Researcher: The target is a DNA-binding transcriptional regulator from Bacillota, with an XRE-family helix-turn-helix domain.

Target sequence: MKANKLLDLREDKNLTQADIAKTLNVNQTTYSRYERGDINIPLDILIKMALFFNTSIDYILNLTNEKKPYKRKR

Starting antibody Fv, numbered sequentially along each chain: VH: QVQLVQSGAEVKKPGSSVKVSCKASGYTFTSYRIHWVRQAPGQGLEWIGYISPSRGSAEYNQKFKDKATITADESTNTAYMELSSLRSEDTAVYYCARRERGLLYWGQGTLVTVSS VL: DIQMTQSPSTLSASVGDRVTITCSASSSINFLHWYQQKPGKAPKLLIYTNSNLQSGVPARFSGSGSGTEFTLTISSLQPDDFATYYCHQNFGLPWTFGQGTKVEVK

All structures and binding outcomes here come from computation, not measurement.

Tell me plainly whether H:G102A is predicted to help or harm binding.

Modeller: Neither, really. In CDR-H3, neither H:Gly102 nor the alanine keeps a steady contact with the target, so the extra methyl group seems to have nothing to work with. The starting design remains the baseline.

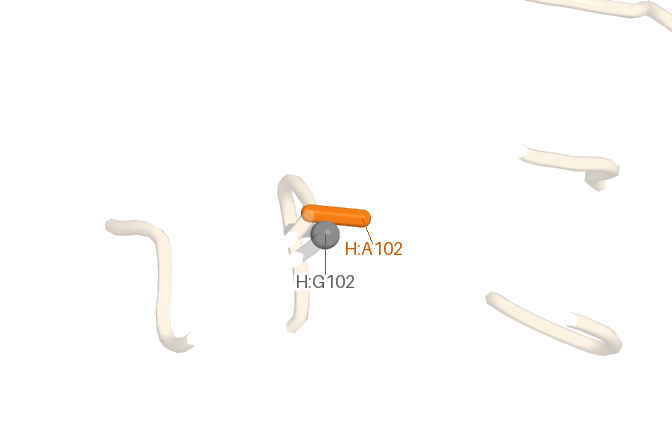
H:G102A has no target residue near enough to draw; close-ups show old side chains in gray, new ones in orange and target residues in blue. The close-ups each come from a single predicted structure, whose polar contacts are dashed; a bond that most other predictions lack is treated as absent in the text.

Researcher: For H:R33Y, which way does predicted binding move?

Modeller: Downward. H:Arg33, in CDR-H1, forms salt bridges with the target's Asp8 and Asp12 and rests against Leu7 and Glu11. Tyrosine brings no positive charge to this acidic stretch of helix, a likely reason for the drop. The variant has no reliable pose, so its contacts are unknown. Arginine stays.

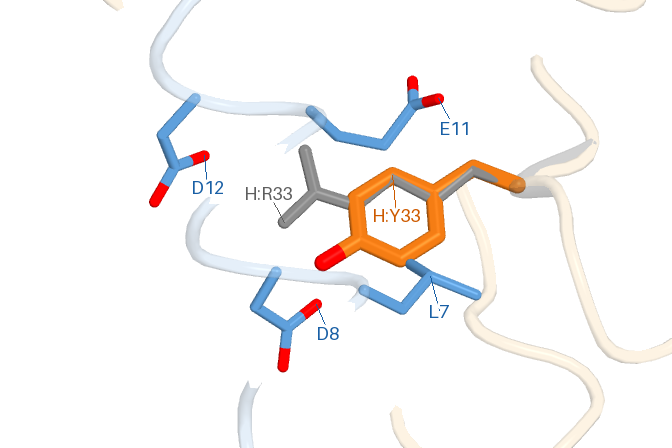
H:R33Y, laid onto the earlier pose, with target Leu7, Asp8, Glu11 and Asp12.

Researcher: Would combining H:Y32V, H:R33Y and H:R99Y be a step backward?

Modeller: Yes, predicted binding worsens. H:Tyr32 only grazes the target, but the salt bridges of H:Arg33 are forfeited. So is the one from H:Arg99, in CDR-H3, to target Glu11; that arginine also hydrogen-bonds to Asn14 and the Leu15 backbone. The new pose is uncertain, and H:R33Y is unfavorable alone, so we cannot judge the other two substitutions. None is kept.

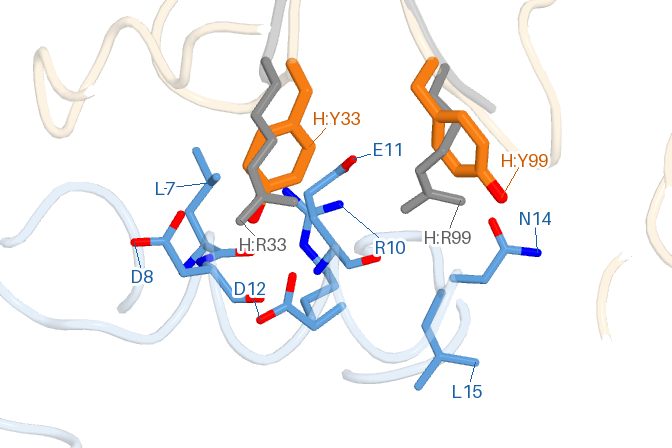
H:R33Y and H:R99Y, laid onto the earlier pose, with target Asp8, Arg10, Glu11, Asp12, Asn14 and Leu15.

Researcher: Does H:S54L help or harm?

Modeller: It helps, in the prediction. H:Ser54, in CDR-H2, hardly reaches target Leu7, whereas leucine packs against both Leu7 and Arg36. Covering that nonpolar surface plausibly outweighs the loss of a hydrogen bond from H:Ser52 to target Asp8. H:Arg99 also gains a bond to the target's Asn14 backbone. This becomes the baseline.

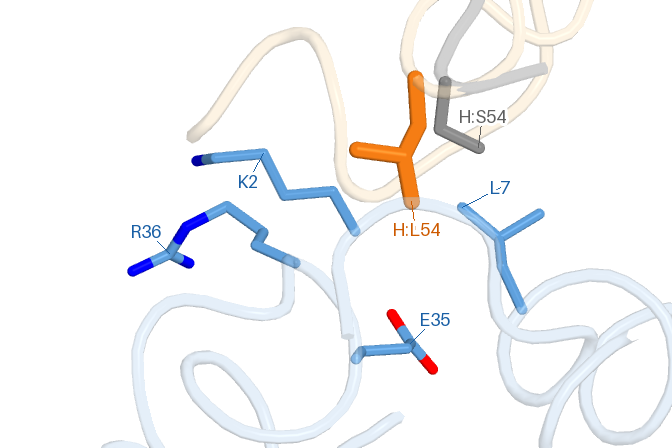
H:S54L with target Lys2, Leu7, Glu35 and Arg36.

Researcher: What is the direction of any change with H:S52G?

Modeller: No directional change is predicted. H:Ser52 now only brushes target Leu7, and glycine makes no lasting contact. H:Leu54 also loses its packing against Leu7, without an evident cost. The serine appears to contribute little here, and the baseline is unchanged.

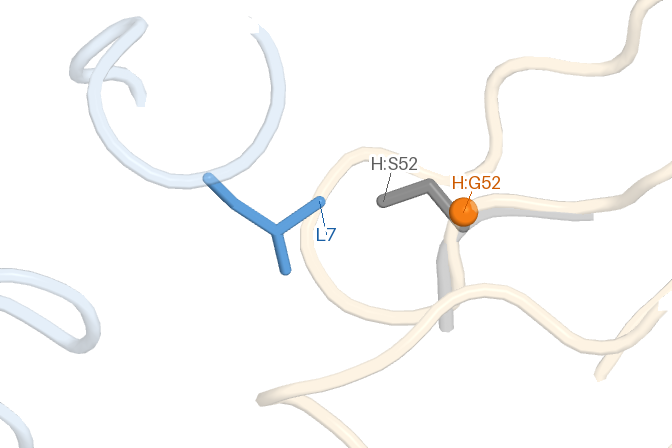
H:S52G with target Leu7.

Researcher: Would H:R33H set the binder back?

Modeller: Yes, predicted binding becomes far worse. Histidine is shorter than arginine and mostly uncharged at neutral pH, so it is poorly suited to bridging the target's Asp8 and Asp12. No dependable pose emerges, which leaves the size of the drop unexplained. H:Arg33 is retained.

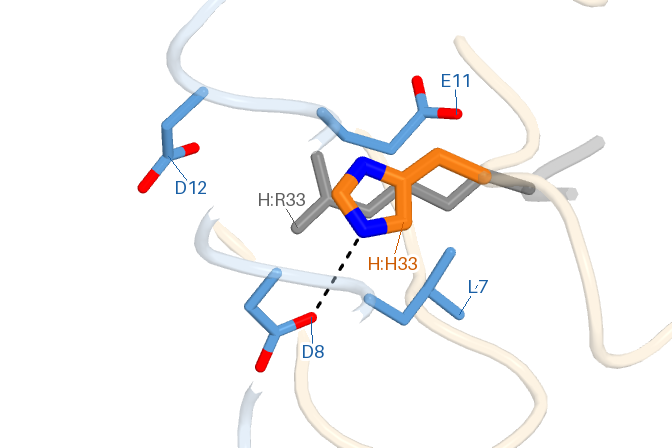
H:R33H with target Leu7, Asp8, Glu11 and Asp12.

Researcher: Plainly, is H:Y32R a help or a harm?

Modeller: A predicted harm. H:Tyr32 lightly touches the target's Leu7, Arg10, Glu11 and Gln17. Arginine puts a positive charge close to Arg10, which probably repels it, and neighboring H:Ser31 loses its hydrogen bond to target Gln17. The baseline keeps tyrosine.

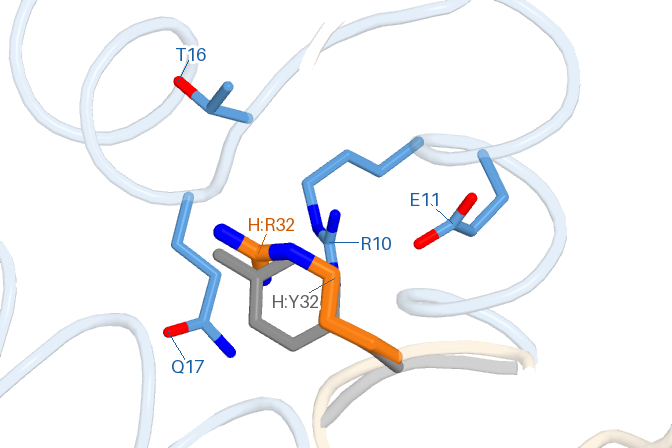
H:Y32R with target Arg10, Glu11, Thr16 and Gln17.

Researcher: For H:R55Y, which way does binding go?

Modeller: Upward: predicted binding improves. H:Arg55, in CDR-H2, has a salt bridge to target Asp8 and a hydrogen bond to the Ala3 backbone, but also lies against the like-charged Lys5. Tyrosine packs against Lys2, Leu7 and Asp8 and hydrogen-bonds to the backbone of Asn4 and Leu7. A neutral ring with a polar tip seems to suit this mixed surface better, even at the price of a salt bridge. It joins the baseline.

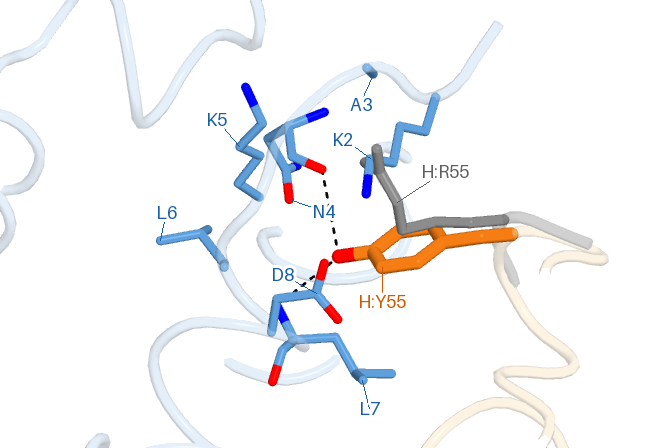
H:R55Y with target residues Lys2 through Asp8.

Researcher: Would L:F31E be a step backward?

Modeller: Yes, binding is expected to worsen. L:Phe31, in CDR-L1, lies against the target's Lys13 and Asn14. Glutamate might seem a natural partner for lysine, but it forms no salt bridge and keeps only the Asn14 contact. Losing the ring's packing along the lysine is the likely cost, so phenylalanine stays.

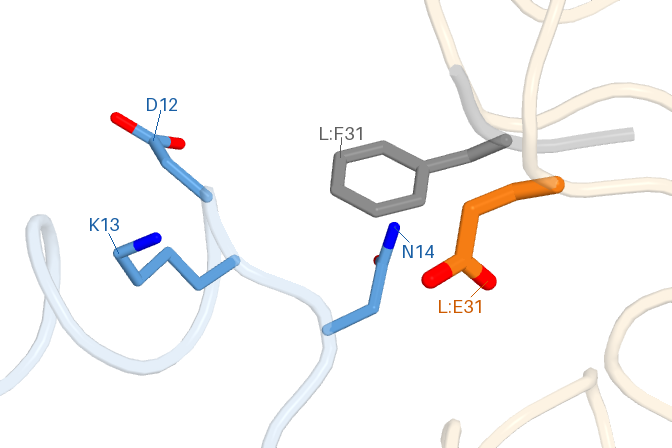
L:F31E with target Asp12, Lys13 and Asn14.

Researcher: Tell me whether H:Y55F helps or harms.

Modeller: It harms predicted binding. Removing just the hydroxyl eliminates the hydrogen bonds to the target backbone at Asn4 and Leu7, and the ring now only skims Lys2, Ala3, Asn4 and Asp8. This suggests that the hydroxyl holds the ring in its packed position. H:Tyr55 remains.

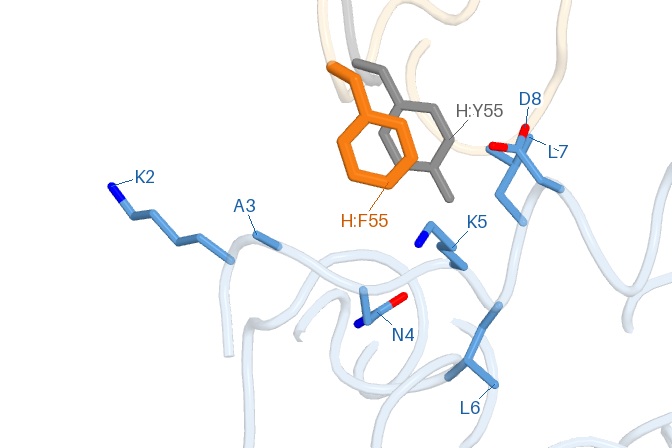
H:Y55F with target residues Lys2 through Asp8.

Researcher: In which direction does H:R33S move binding?

Modeller: Downward, by the prediction. Serine hydrogen-bonds to target Glu11 through both its side chain and its backbone, but the salt bridges to Asp8 and Asp12 are gone. H:Arg99 also loses its salt bridge to Glu11. As with tyrosine and histidine, the missing long, positive side chain is the likely problem. The baseline stands.

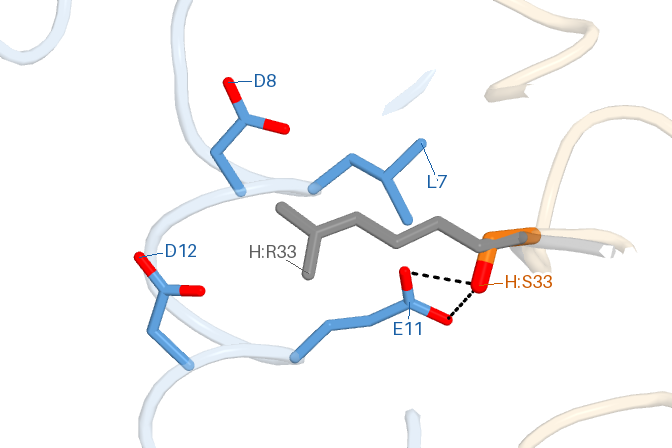
H:R33S with target Leu7, Asp8, Glu11 and Asp12.

Researcher: Is H:E100A a step backward?

Modeller: No, a predicted step forward. H:Glu100, in CDR-H3, rests on target Thr16 with no salt bridge to offset its charge. Alanine just grazes Asn14, Leu15 and Thr16, while H:Tyr32 gains packing against Thr16 and a hydrogen bond to the Gln17 backbone. The smaller, neutral residue may let its neighbor settle onto the target. We carry it forward.

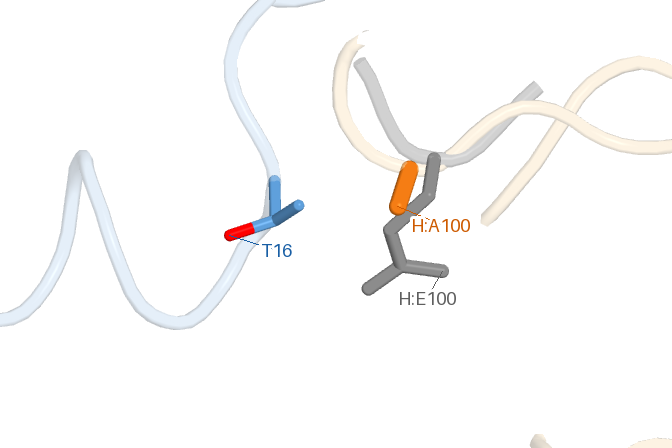
H:E100A with target Thr16.

Researcher: Does H:R99S help or harm?

Modeller: It helps predicted binding. H:Arg99 forms a salt bridge with target Glu11, packs against Asn14 and hydrogen-bonds to the Leu15 backbone, but sits near the positive Arg10. Serine makes just a hydrogen bond to Glu11. Around it, H:Tyr32 now packs against Arg10, H:Ala100 against Thr16, and the H:Arg33 backbone bonds to Glu11, although several contacts with Asn14 disappear. Relief of crowding and repulsion may explain the gain. This is the new baseline.

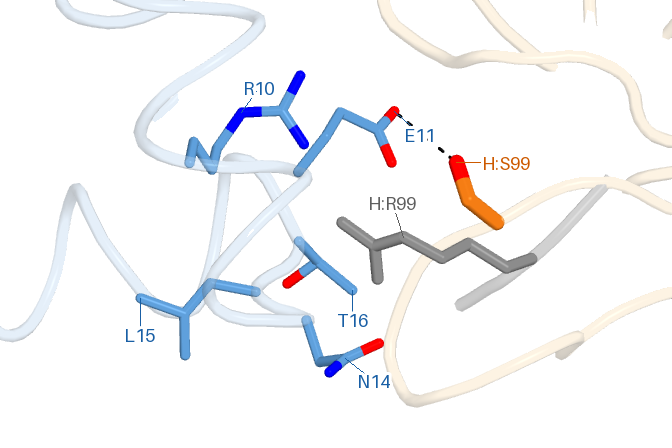
H:R99S with target Arg10, Glu11, Asn14, Leu15 and Thr16.

Researcher: Which way does the H:Y32Q variant go?

Modeller: Downward: predicted binding deteriorates. H:Tyr32 now packs against the target's Arg10 and Thr16 and bonds to the Gln17 backbone. Glutamine trades all that for a hydrogen bond to Arg10, and H:Ser31 again loses its bond to Gln17. Since neither arginine nor glutamine matches tyrosine, the ring itself probably matters. It stays.

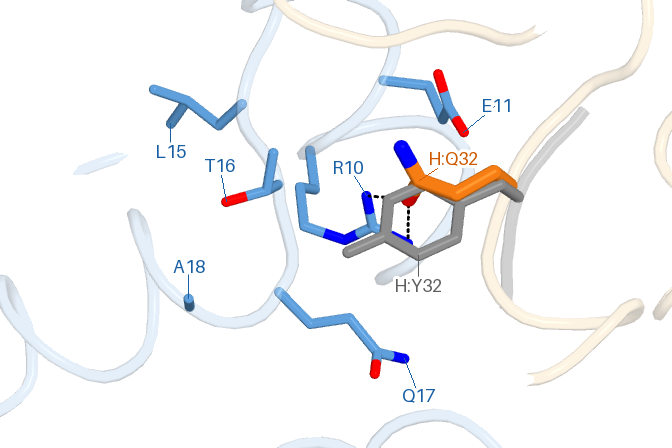
H:Y32Q with target Arg10, Glu11, Thr16 and Gln17.

Researcher: Would H:S52N, H:S57T and L:W95Y together be a step backward?

Modeller: No, they are a predicted step forward. Where H:Ser52 only brushes the target, asparagine packs against Leu7 and hydrogen-bonds to Asp8. H:Thr57 in CDR-H2 and L:Tyr95 in CDR-L3 lightly touch target Lys2 and Asp12, respectively, where their predecessors have no steady contact. Meanwhile H:Tyr55 loses its packing against Leu7, and H:Ser31 against Gln17. Asparagine shows the clearest new contacts, but no variant isolates its effect. All three enter the baseline.

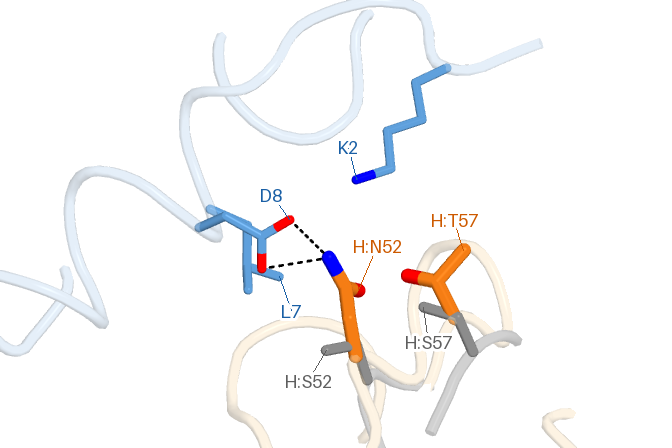
H:S52N and H:S57T with target Lys2, Leu7 and Asp8.

Researcher: Tell me plainly whether L:F31W helps or harms.

Modeller: Neither, in the prediction. L:Phe31 now packs only against target Lys13, and tryptophan spreads across Asp12, Lys13 and Asn14. However, H:Ala100 loses its packing against Asn14, which may offset the wider coverage. Either aromatic ring appears to serve, and phenylalanine remains.

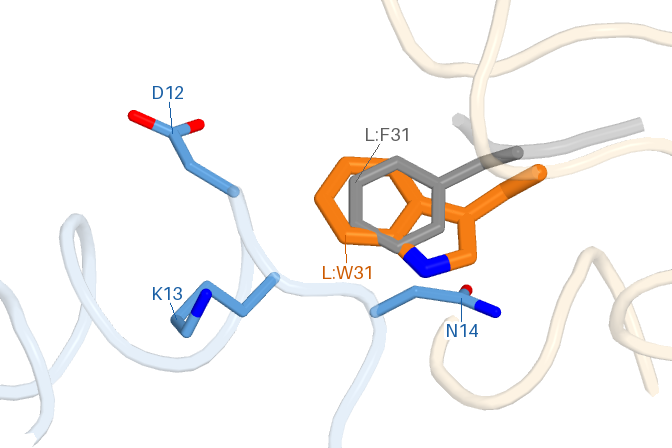
L:F31W with target Asp12, Lys13 and Asn14.

Researcher: Which design is best overall?

Modeller: The one carrying H:S52N, H:S54L, H:R55Y, H:S57T, H:R99S, H:E100A and L:W95Y. Its predicted binding is far better than the starting design's, and its interface is modelled with confidence.

Final sequence: VH: QVQLVQSGAEVKKPGSSVKVSCKASGYTFTSYRIHWVRQAPGQGLEWIGYINPLYGTAEYNQKFKDKATITADESTNTAYMELSSLRSEDTAVYYCARSARGLLYWGQGTLVTVSS VL: DIQMTQSPSTLSASVGDRVTITCSASSSINFLHWYQQKPGKAPKLLIYTNSNLQSGVPARFSGSGSGTEFTLTISSLQPDDFATYYCHQNFGLPYTFGQGTKVEVK

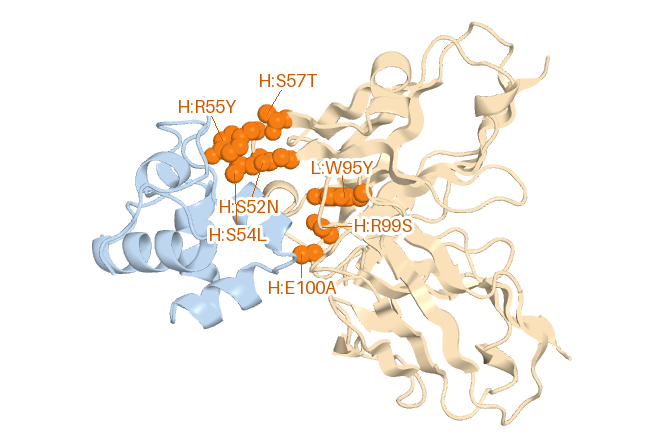
The whole final complex, with the target pale blue, the binder pale orange and side chains that differ from the start as orange spheres.

Researcher: What does this target want from a binder?

Modeller: The predictions favor arginine at H:33, pairing with the target's Asp8 and Asp12. Next to it, they favor tyrosine at H:32, lying against target Arg10 and Thr16. In CDR-H2, they favor a nonpolar leucine at H:54 against target Leu7 and Arg36, and tyrosine at H:55, whose hydroxyl can reach the target's backbone, at Ala3 in the final model. Small, neutral residues suit H:99 and H:100, and an aromatic ring suits L:31, beside target Lys13.

The modelled interface also includes a salt bridge from H:Arg101 to target Asp19 and hydrogen bonds from H:Ser31 to Arg10 and Gln17, H:Asn52 to Asp8, and L:Asn90 to Asn14, though none is tested alone.

The predictions argue against replacing H:Arg33, removing the H:Tyr55 hydroxyl, or exchanging the rings at H:32 and L:31 for flexible polar side chains. They also disfavor positive charge beside the target's Lys5 or Arg10, even where that charge makes a salt bridge.